# Substitutions in a nanobody directed against a DUF721 protein

The target was a DUF721 domain-containing protein from Bacteroidota. The site was a largely helical surface, with aliphatic side chains bordered by charged ones.

Target sequence: MVIRRTTTRSLGDIIEEFLTDTGLQKRLKEREIVAQWDDIVGKLVSRTTQSVHIRDRKLFVTIRSSVVKNELNLIREGLMQEINRRAGYQIIDEIIIR

Starting nanobody: DVQLQASGGGSVQAGGSLRLSCVASQNVFDSDIAGWYRQVPGSQRERVALIFGGGSLYAGSVEGRFTISRDNAKNSIYLQMNNLKPEDSAVYYCRATDDTVYWGQGTQVTVSS

Predicted complex (target, then binder):
């Protein structure tokens, strides 16, 4: 009697393949980064942020305070560096402040 | 009403070091955007260093020589200035932003060759 070995995939392997095949892993990373927004920008910016999301390698941020909007523009380069550092790759290449 | 007091300026020879301090009357440096500007008479104030929640940003002319930091327990920010050059001579102002921009009184830094 010949015993065949069956290939078993772990739940982690199946989930990772699914996420990669559908691009969901990238979207999950984008949501993970957005969830860190308050920590990344600090209290002043976070309390005046109406919305934040990532789409098409762009970070879209809506700020209700014109003073804070101007201040955010001053740190734009540093903000992009910190976001990409936390993601581990260049997840954004532009920040759109509204 | 927030008041900022800058100190730590002085005269030093080129290559020397100074540490500037800015103390706030209220807790405005905790996660707020804050920093240091400098001004030579007859010119506009120029940005030297900014600190924010997750990082900092420096003018190219001071990067690698200056380090901004903050101590939230003392409501203070600092600027460590190393390898000073005559072109760093200026009045240095601290700045903080809440819903309003606040400026400290300047502190003179003079670097002689």
């Amino acid at each position: 009697m010949v015993i065949r070995r069956t290939t078993t995939r772990s739940l982690g392997d199946i989930i990772e393949e699914f996420l990669t095949d559908t691009g969901l892993q990238k979207r999950l990373k984008e949501r993970e980064i957005v969830a860190q927004w308050d920590d990344i920008v600090g209290k002043l910016v976070s309390r005046t942020t109406q919305s934040v999301h990532i789409r098409d390698r762009k970070l879209f941020v809506t700020i209700r305070s014109s003073v804070v909007k101007n201040e955010l523009n001053l740190i734009r380069e540093g903000l992009m560096q910190e976001i990409n550092r936390r993601a581990g790759y260049q997840i954004i290449d532009e920040i759109i402040i509204r | 009403d927030v008041q900022l007091q800058a100190s730590g300026g002085g005269s030093v020879q080129a290559g020397g070091s100074l540490r500037l301090s800015c103390v706030a009357s209220q807790n405005v440096f905790d996660s707020d955007i804050a920093g240091w500007y400098r001004q030579v008479p007859g010119s506009q104030r120029e940005r030297v260093a900014l600190i924010f929640g997750g990082g900092s940003l420096y003018a190219g002319s001071v990067e690698g020589r200056f380090t901004i930091s903050r101590d939230n327990a003392k409501n203070s920010i600092y600027l460590q200035m190393n390898n000073l050059k005559p072109e760093d001579s200026a009045v240095y102002y601290c700045r903080a932003t809440d819903d309003t921009v606040y400026w400290g009184q300047g502190t003179q830094v003079t670097v002689s060759s």

Residues were numbered sequentially along each chain, without an antibody scheme. All structures and binding outcomes were computed, and none rested on a measurement.

Initially, binder Ile33, Leu50, Phe52 and Leu57 gathered around target Ile75, while binder Arg95 and Thr97 engaged target Glu71. Each round was compared with the current lead, the best design up to that point.

## 1. D30S, I33T and D98N

When D30S, I33T and D98N were introduced, the predicted complex was weaker. Binder Asp30 had formed a salt bridge with target Lys43, and binder Ile33 had rested against target Glu71 and Ile75. The variant could not be placed reliably, so lost charge and reduced hydrophobic packing were only possible causes.

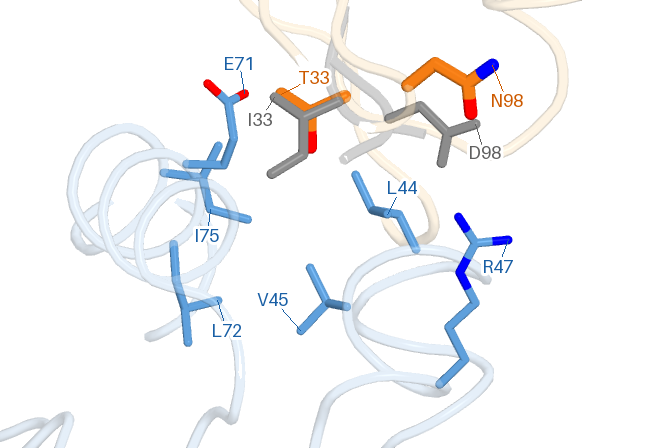
I33T and D98N near target Leu44, Glu71 and Ile75, with old side chains gray, new ones orange and target residues blue. In every panel, a dashed line is a polar contact in that particular model; the text follows the consensus of the predictions, so the two can differ.

## 2. F52Y and G54L

With F52Y and G54L in place, the modelled binder underperformed the current lead. In CDR2, Phe52 had covered target Ile75, Gly78 and Leu79, and binder Gly54 had shared a backbone hydrogen bond with target Ile40. No dependable pose emerged; the added hydroxyl or the bulky leucine may have crowded the loop.

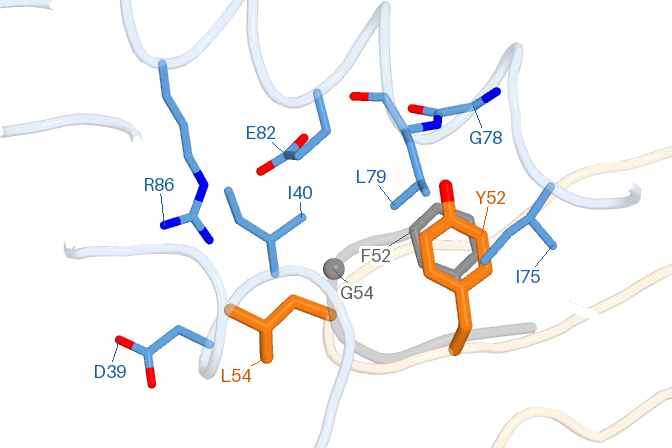
F52Y and G54L beside target Ile40, Ile75 and Leu79.

## 3. S31R and R95L

Once S31R and R95L were made, predicted recognition deteriorated sharply, and the binder's position became uncertain. Leucine could not reproduce the salt bridge from binder Arg95 to target Glu71. Replacing binder Ser31 with arginine may also have repelled the neighbouring target Lys43.

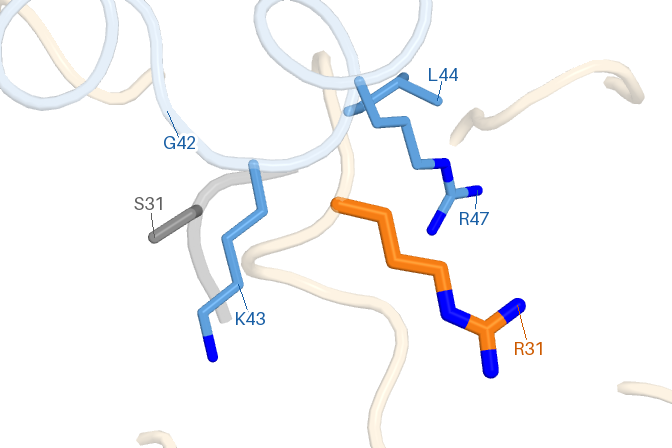
S31R, superimposed on the earlier pose, near target Lys43 and Leu44.

## 4. L50F and R95L

This round considered L50F and R95L, which greatly worsened predicted binding. Binder Leu50 had lain against target Leu74 and Ile75, where a rigid ring might fit poorly. No trustworthy complex was obtained, but the repeated removal of the charge facing target Glu71 drew suspicion.

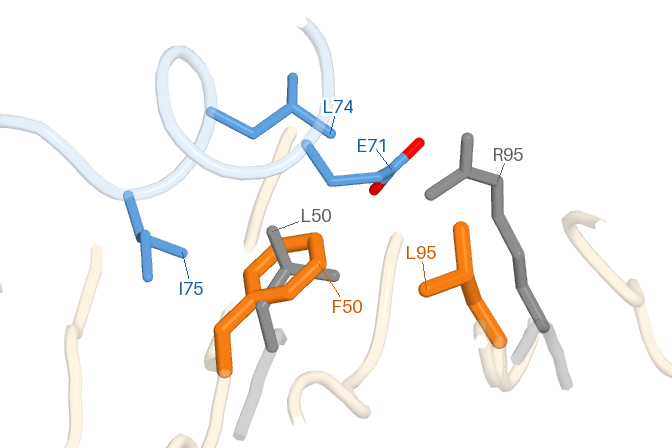
L50F and R95L with target Glu71, Leu74 and Ile75.

## 5. D32M and R95I

Engineered with D32M and R95I, the binder was predicted to be a far looser partner, without a settled pose. Its Asp32 had leaned on target Leu44. Isoleucine, like leucine, offered target Glu71 no countercharge, which suggested that hydrophobic bulk could not replace binder Arg95.

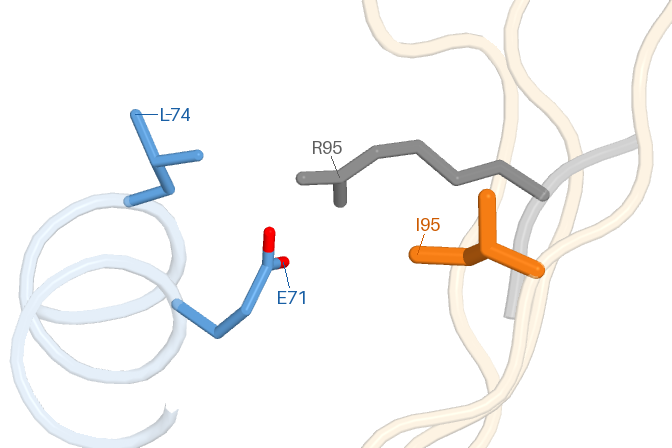
R95I opposite target Glu71 and Leu74.

## 6. D30E and G53S

When D30E and G53S were introduced, predicted binding was little different, and the current lead was retained. Binder Glu30 did not maintain the salt bridge to target Lys43. However, binder Ser53 hydrogen-bonded to the backbone of target Asp39, which glycine had only grazed, so loss and gain may have cancelled.

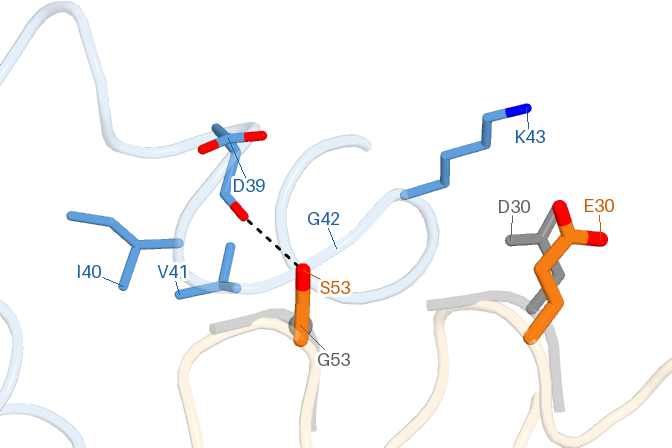
G53S and D30E along target Asp39 to Lys43.

## 7. G54R and T97I

With G54R and T97I in place, the binder fell short of the current lead in predicted binding and could not be confidently positioned. Isoleucine lacked the hydroxyl with which binder Thr97 had bonded to target Glu71. A long arginine may also have disturbed the backbone pairing with target Ile40.

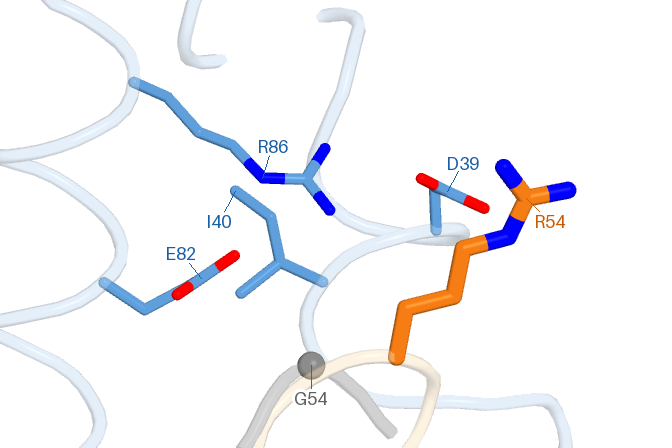
G54R among target Asp39, Ile40, Glu82 and Arg86.

## 8. F52L and T97A

Next came F52L and T97A, which markedly worsened computed binding. Leucine reduced the bulk facing target Ile75 and Leu79, while alanine removed the hydroxyl directed at target Glu71. The pose was unresolved, and the pairing left each substitution's share unknown.

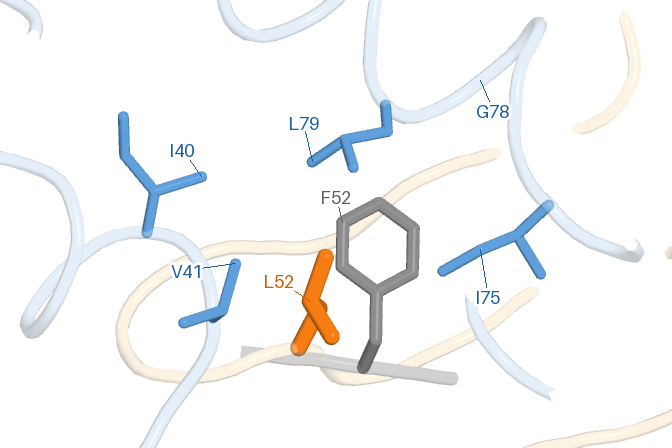
F52L near target Ile40, Ile75 and Leu79.

## 9. D30E and D98E

Given D30E and D98E, the binder was predicted to be an essentially unchanged partner, and neither substitution was kept. Binder Glu30 preserved the salt bridge to target Lys43, and binder Glu98, like the aspartate, merely brushed target Leu44 and Val67. Longer acidic side chains apparently added nothing.

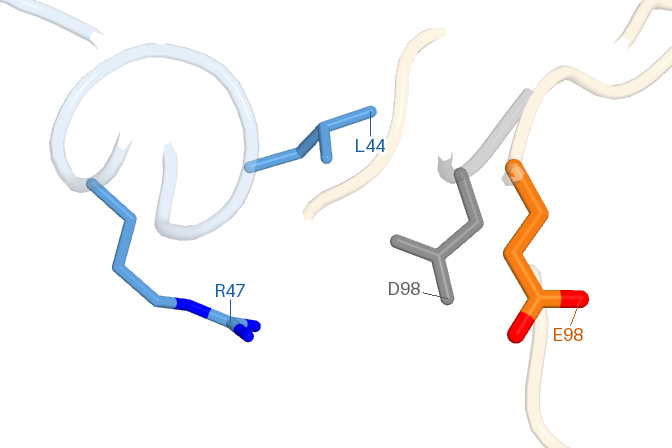
D98E near target Leu44 and Arg47.

## 10. D30E, I33Y and R95L

When D30E, I33Y and R95L were introduced, the computed complex was much weaker and its geometry unreliable. D30E had already appeared in neutral variants. The likelier causes were therefore the lost salt bridge to target Glu71 or a tyrosine too large for the space beside target Ile75.

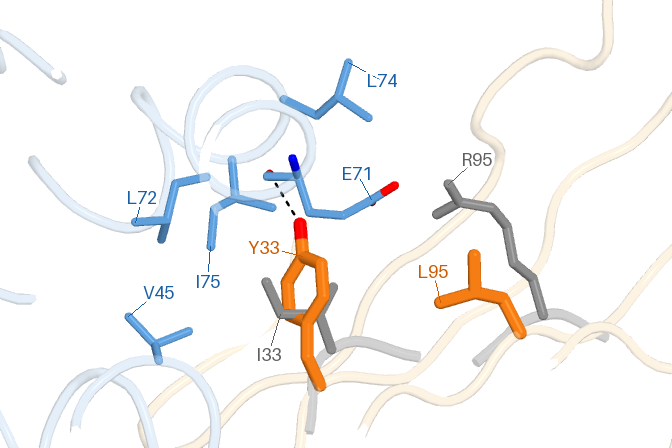
I33Y and R95L around target Glu71, Leu72 and Ile75.

## 11. F52Q and D99G

With F52Q and D99G in place, the modelled binder fell far behind the current lead and lacked a credible pose. Binder Asp99 had scarcely reached target Val67, so the more plausible liability was a polar glutamine facing the hydrophobic target Ile75 and Leu79.

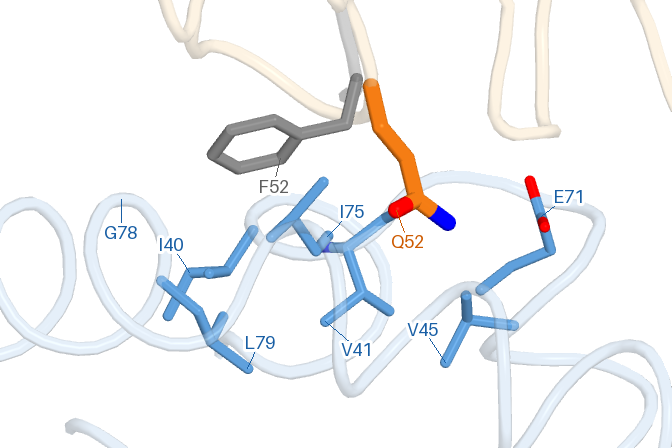
F52Q, overlaid on the earlier pose, near target Ile75, Gly78 and Leu79.

## 12. G54A and L57S

Once G54A and L57S were made, predicted recognition improved, and this variant became the current lead. Binder Ala54 kept the backbone hydrogen bond to target Ile40. Binder Ser57 still contacted target Ile75, as leucine had, and added a hydrogen bond to target Glu77. A small polar residue plausibly suited this edge of the hydrophobic patch, although neither substitution was tested alone.

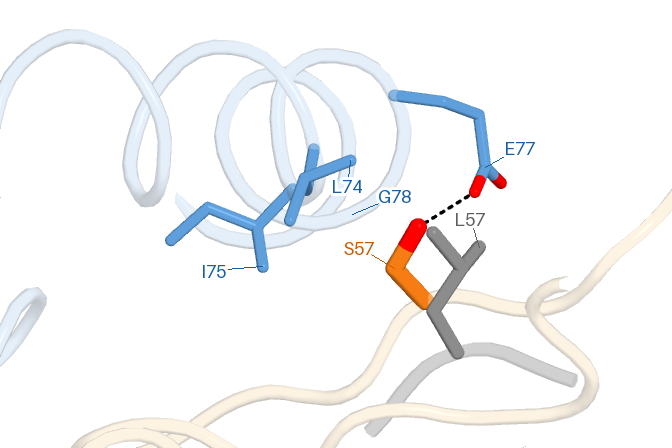
L57S beside target Leu74, Ile75 and Glu77.

## 13. D32I, F52L and T97A

This round considered D32I, F52L and T97A, which severely worsened predicted binding and left the orientation in doubt. Binder Asp32 had been marginal, whereas binder Thr97 had touched target Leu44 and hydrogen-bonded to target Glu71. The result echoed round 8, again implicating the shared pair without separating its members.

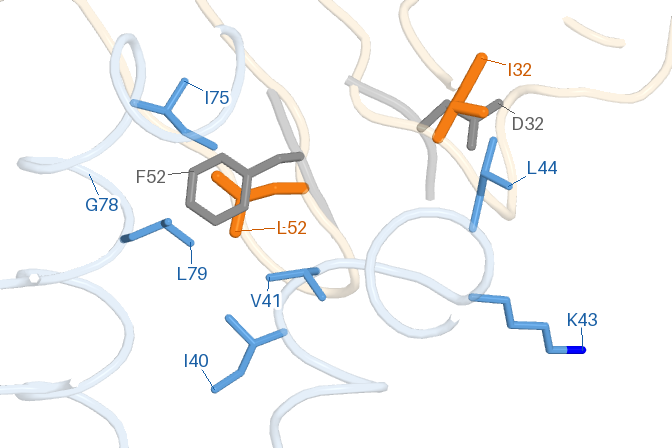
F52L and D32I with target Leu44, Ile75 and Leu79.

## 14. D32A, A54S and S56T

Engineered with D32A, A54S and S56T, the binder was predicted to be a tighter partner and became the current lead. Its Ser54 extended the backbone bonding from target Ile40 to Asp39 and also hydrogen-bonded to target Glu82 and Arg86. Binder Asp30 regained its salt bridge with target Lys43, absent in the preceding lead. Binder Ala32 and Thr56 made only glancing contact, so the serine was a likely, though unproven, contributor.

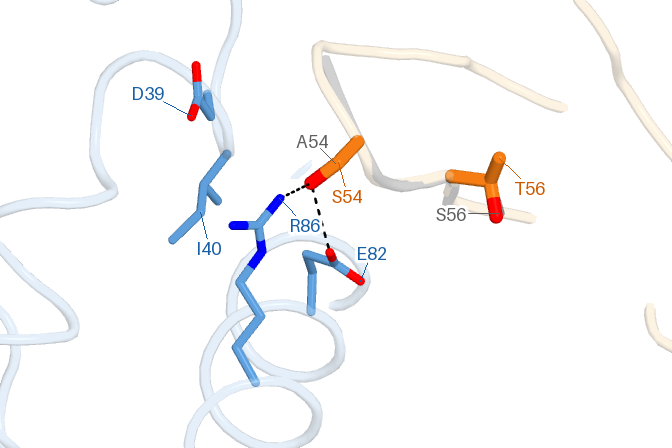
A54S and S56T with target Asp39, Ile40, Glu82 and Arg86.

## 15. A32I, S54A and G55V

When A32I, S54A and G55V were introduced, the predicted complex was far weaker. Binder Ile32 stayed peripheral, while binder Ala54 gave up the hydrogen bonds to target Asp39, Glu82 and Arg86. Binder Val55 pressed against target Ile40, Gly78, Leu79 and Glu82, but binder Ile33 left target Ile75 and the salt bridge to target Lys43 disappeared. Extra packing seemingly could not repay these losses.

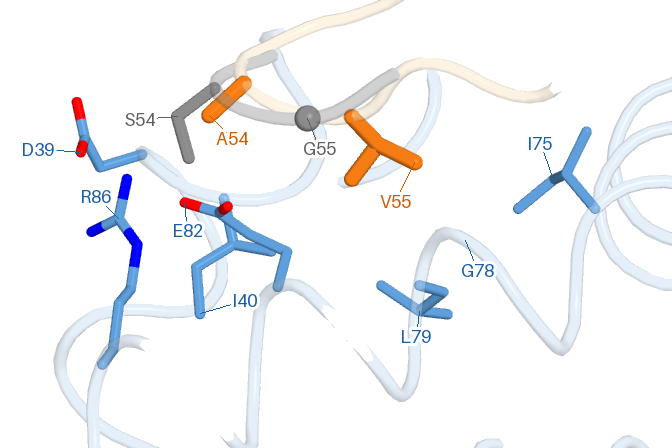
S54A and G55V among target Ile40, Leu79 and Glu82.

## 16. S31Y and G53W

With S31Y and G53W in place, the binder was expected to underperform the current lead by a wide margin. Binder Ser31 had contacted target Lys43 and the backbone of target Leu44, while binder Gly53 had skimmed target Asp39 to Gly42. Large rings may have obstructed this approach, though no reliable structure showed it.

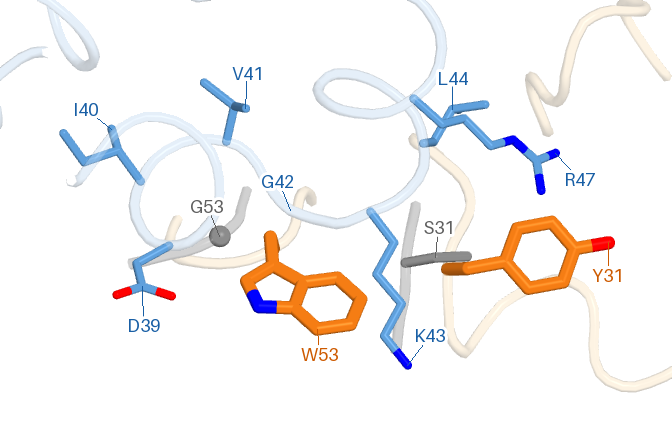
G53W and S31Y along target Asp39 to Leu44.

## 17. F52L and D98A

Once F52L and D98A were made, predicted recognition improved, and both were carried forward. In a shifted pose, binder Leu52 retained target Ile75 and Leu79 and exchanged target Gly78 for Ile40. Binder Asp98 had by then formed a salt bridge with target Arg47; alanine instead made a backbone hydrogen bond with target Leu44.

The binder's framework also joined in, its Tyr37 bonding to target Glu71 and its own Arg47 to the backbone of target Leu74, while its Asp30 and Ser31 released target Lys43. Leucine's acceptance here suggested that T97A had been the liability in rounds 8 and 13, although the backgrounds differed.

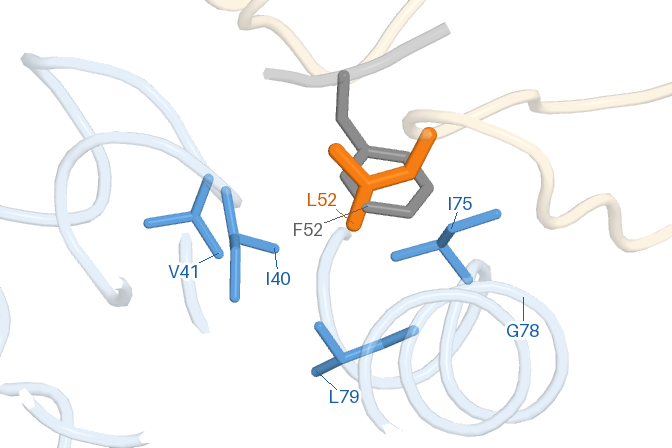
F52L amid target Ile40, Ile75 and Leu79.

## 18. G55V and T97A

Next came G55V and T97A, which greatly worsened predicted binding. Binder Ala97 touched target Glu71 without hydrogen-bonding to it, and binder Val55 lodged against target Ile75, Gly78, Leu79 and Glu82. The pose moved, the new framework hydrogen bonds broke, and binder Ile33 parted from target Ile75. Either substitution could have been responsible.

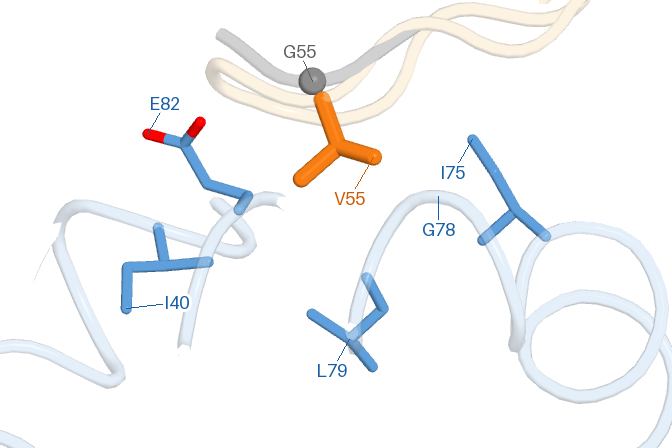
G55V, with the old binder laid onto the new pose, near target Ile75, Gly78 and Glu82.

## The resulting design and the target's preferences

The best design came from round 17 and was predicted to bind far better than the starting nanobody. It carried D32A, F52L, G54S, S56T, L57S and D98A.

Final sequence: DVQLQASGGGSVQAGGSLRLSCVASQNVFDSAIAGWYRQVPGSQRERVALILGSGTSYAGSVEGRFTISRDNAKNSIYLQMNNLKPEDSAVYYCRATADTVYWGQGTQVTVSS

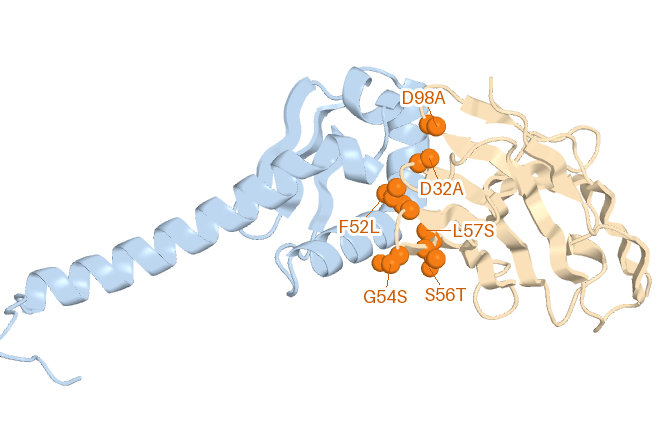
The whole final complex, with the target pale blue, the binder pale orange and side chains differing from the start as orange spheres.

The predictions favored a hydrophobic core of binder Ile33, Leu50 and Leu52 around target Ile75. Beside it, target Glu71 was best served by a positive charge at binder Arg95 and hydroxyl groups at binder Thr97 and Tyr37. Small residues suited the rim: in the confidently modelled final complex, binder Ser54 hydrogen-bonded to target Glu82 and Arg85, binder Thr56 to target Gly78 and Gln81, and binder Ala98, through its backbone, to target Leu44.

The predictions disfavored every variant that replaced binder Arg95 or Thr97 with an aliphatic residue, put glutamine or tyrosine at binder position 52, or added bulky side chains at binder positions 53 to 55. Because substitutions always came in combination, these preferences remained inferences. Together they pointed to a compact CDR2, nonpolar cover for target Ile75 and intact polar partners for target Glu71.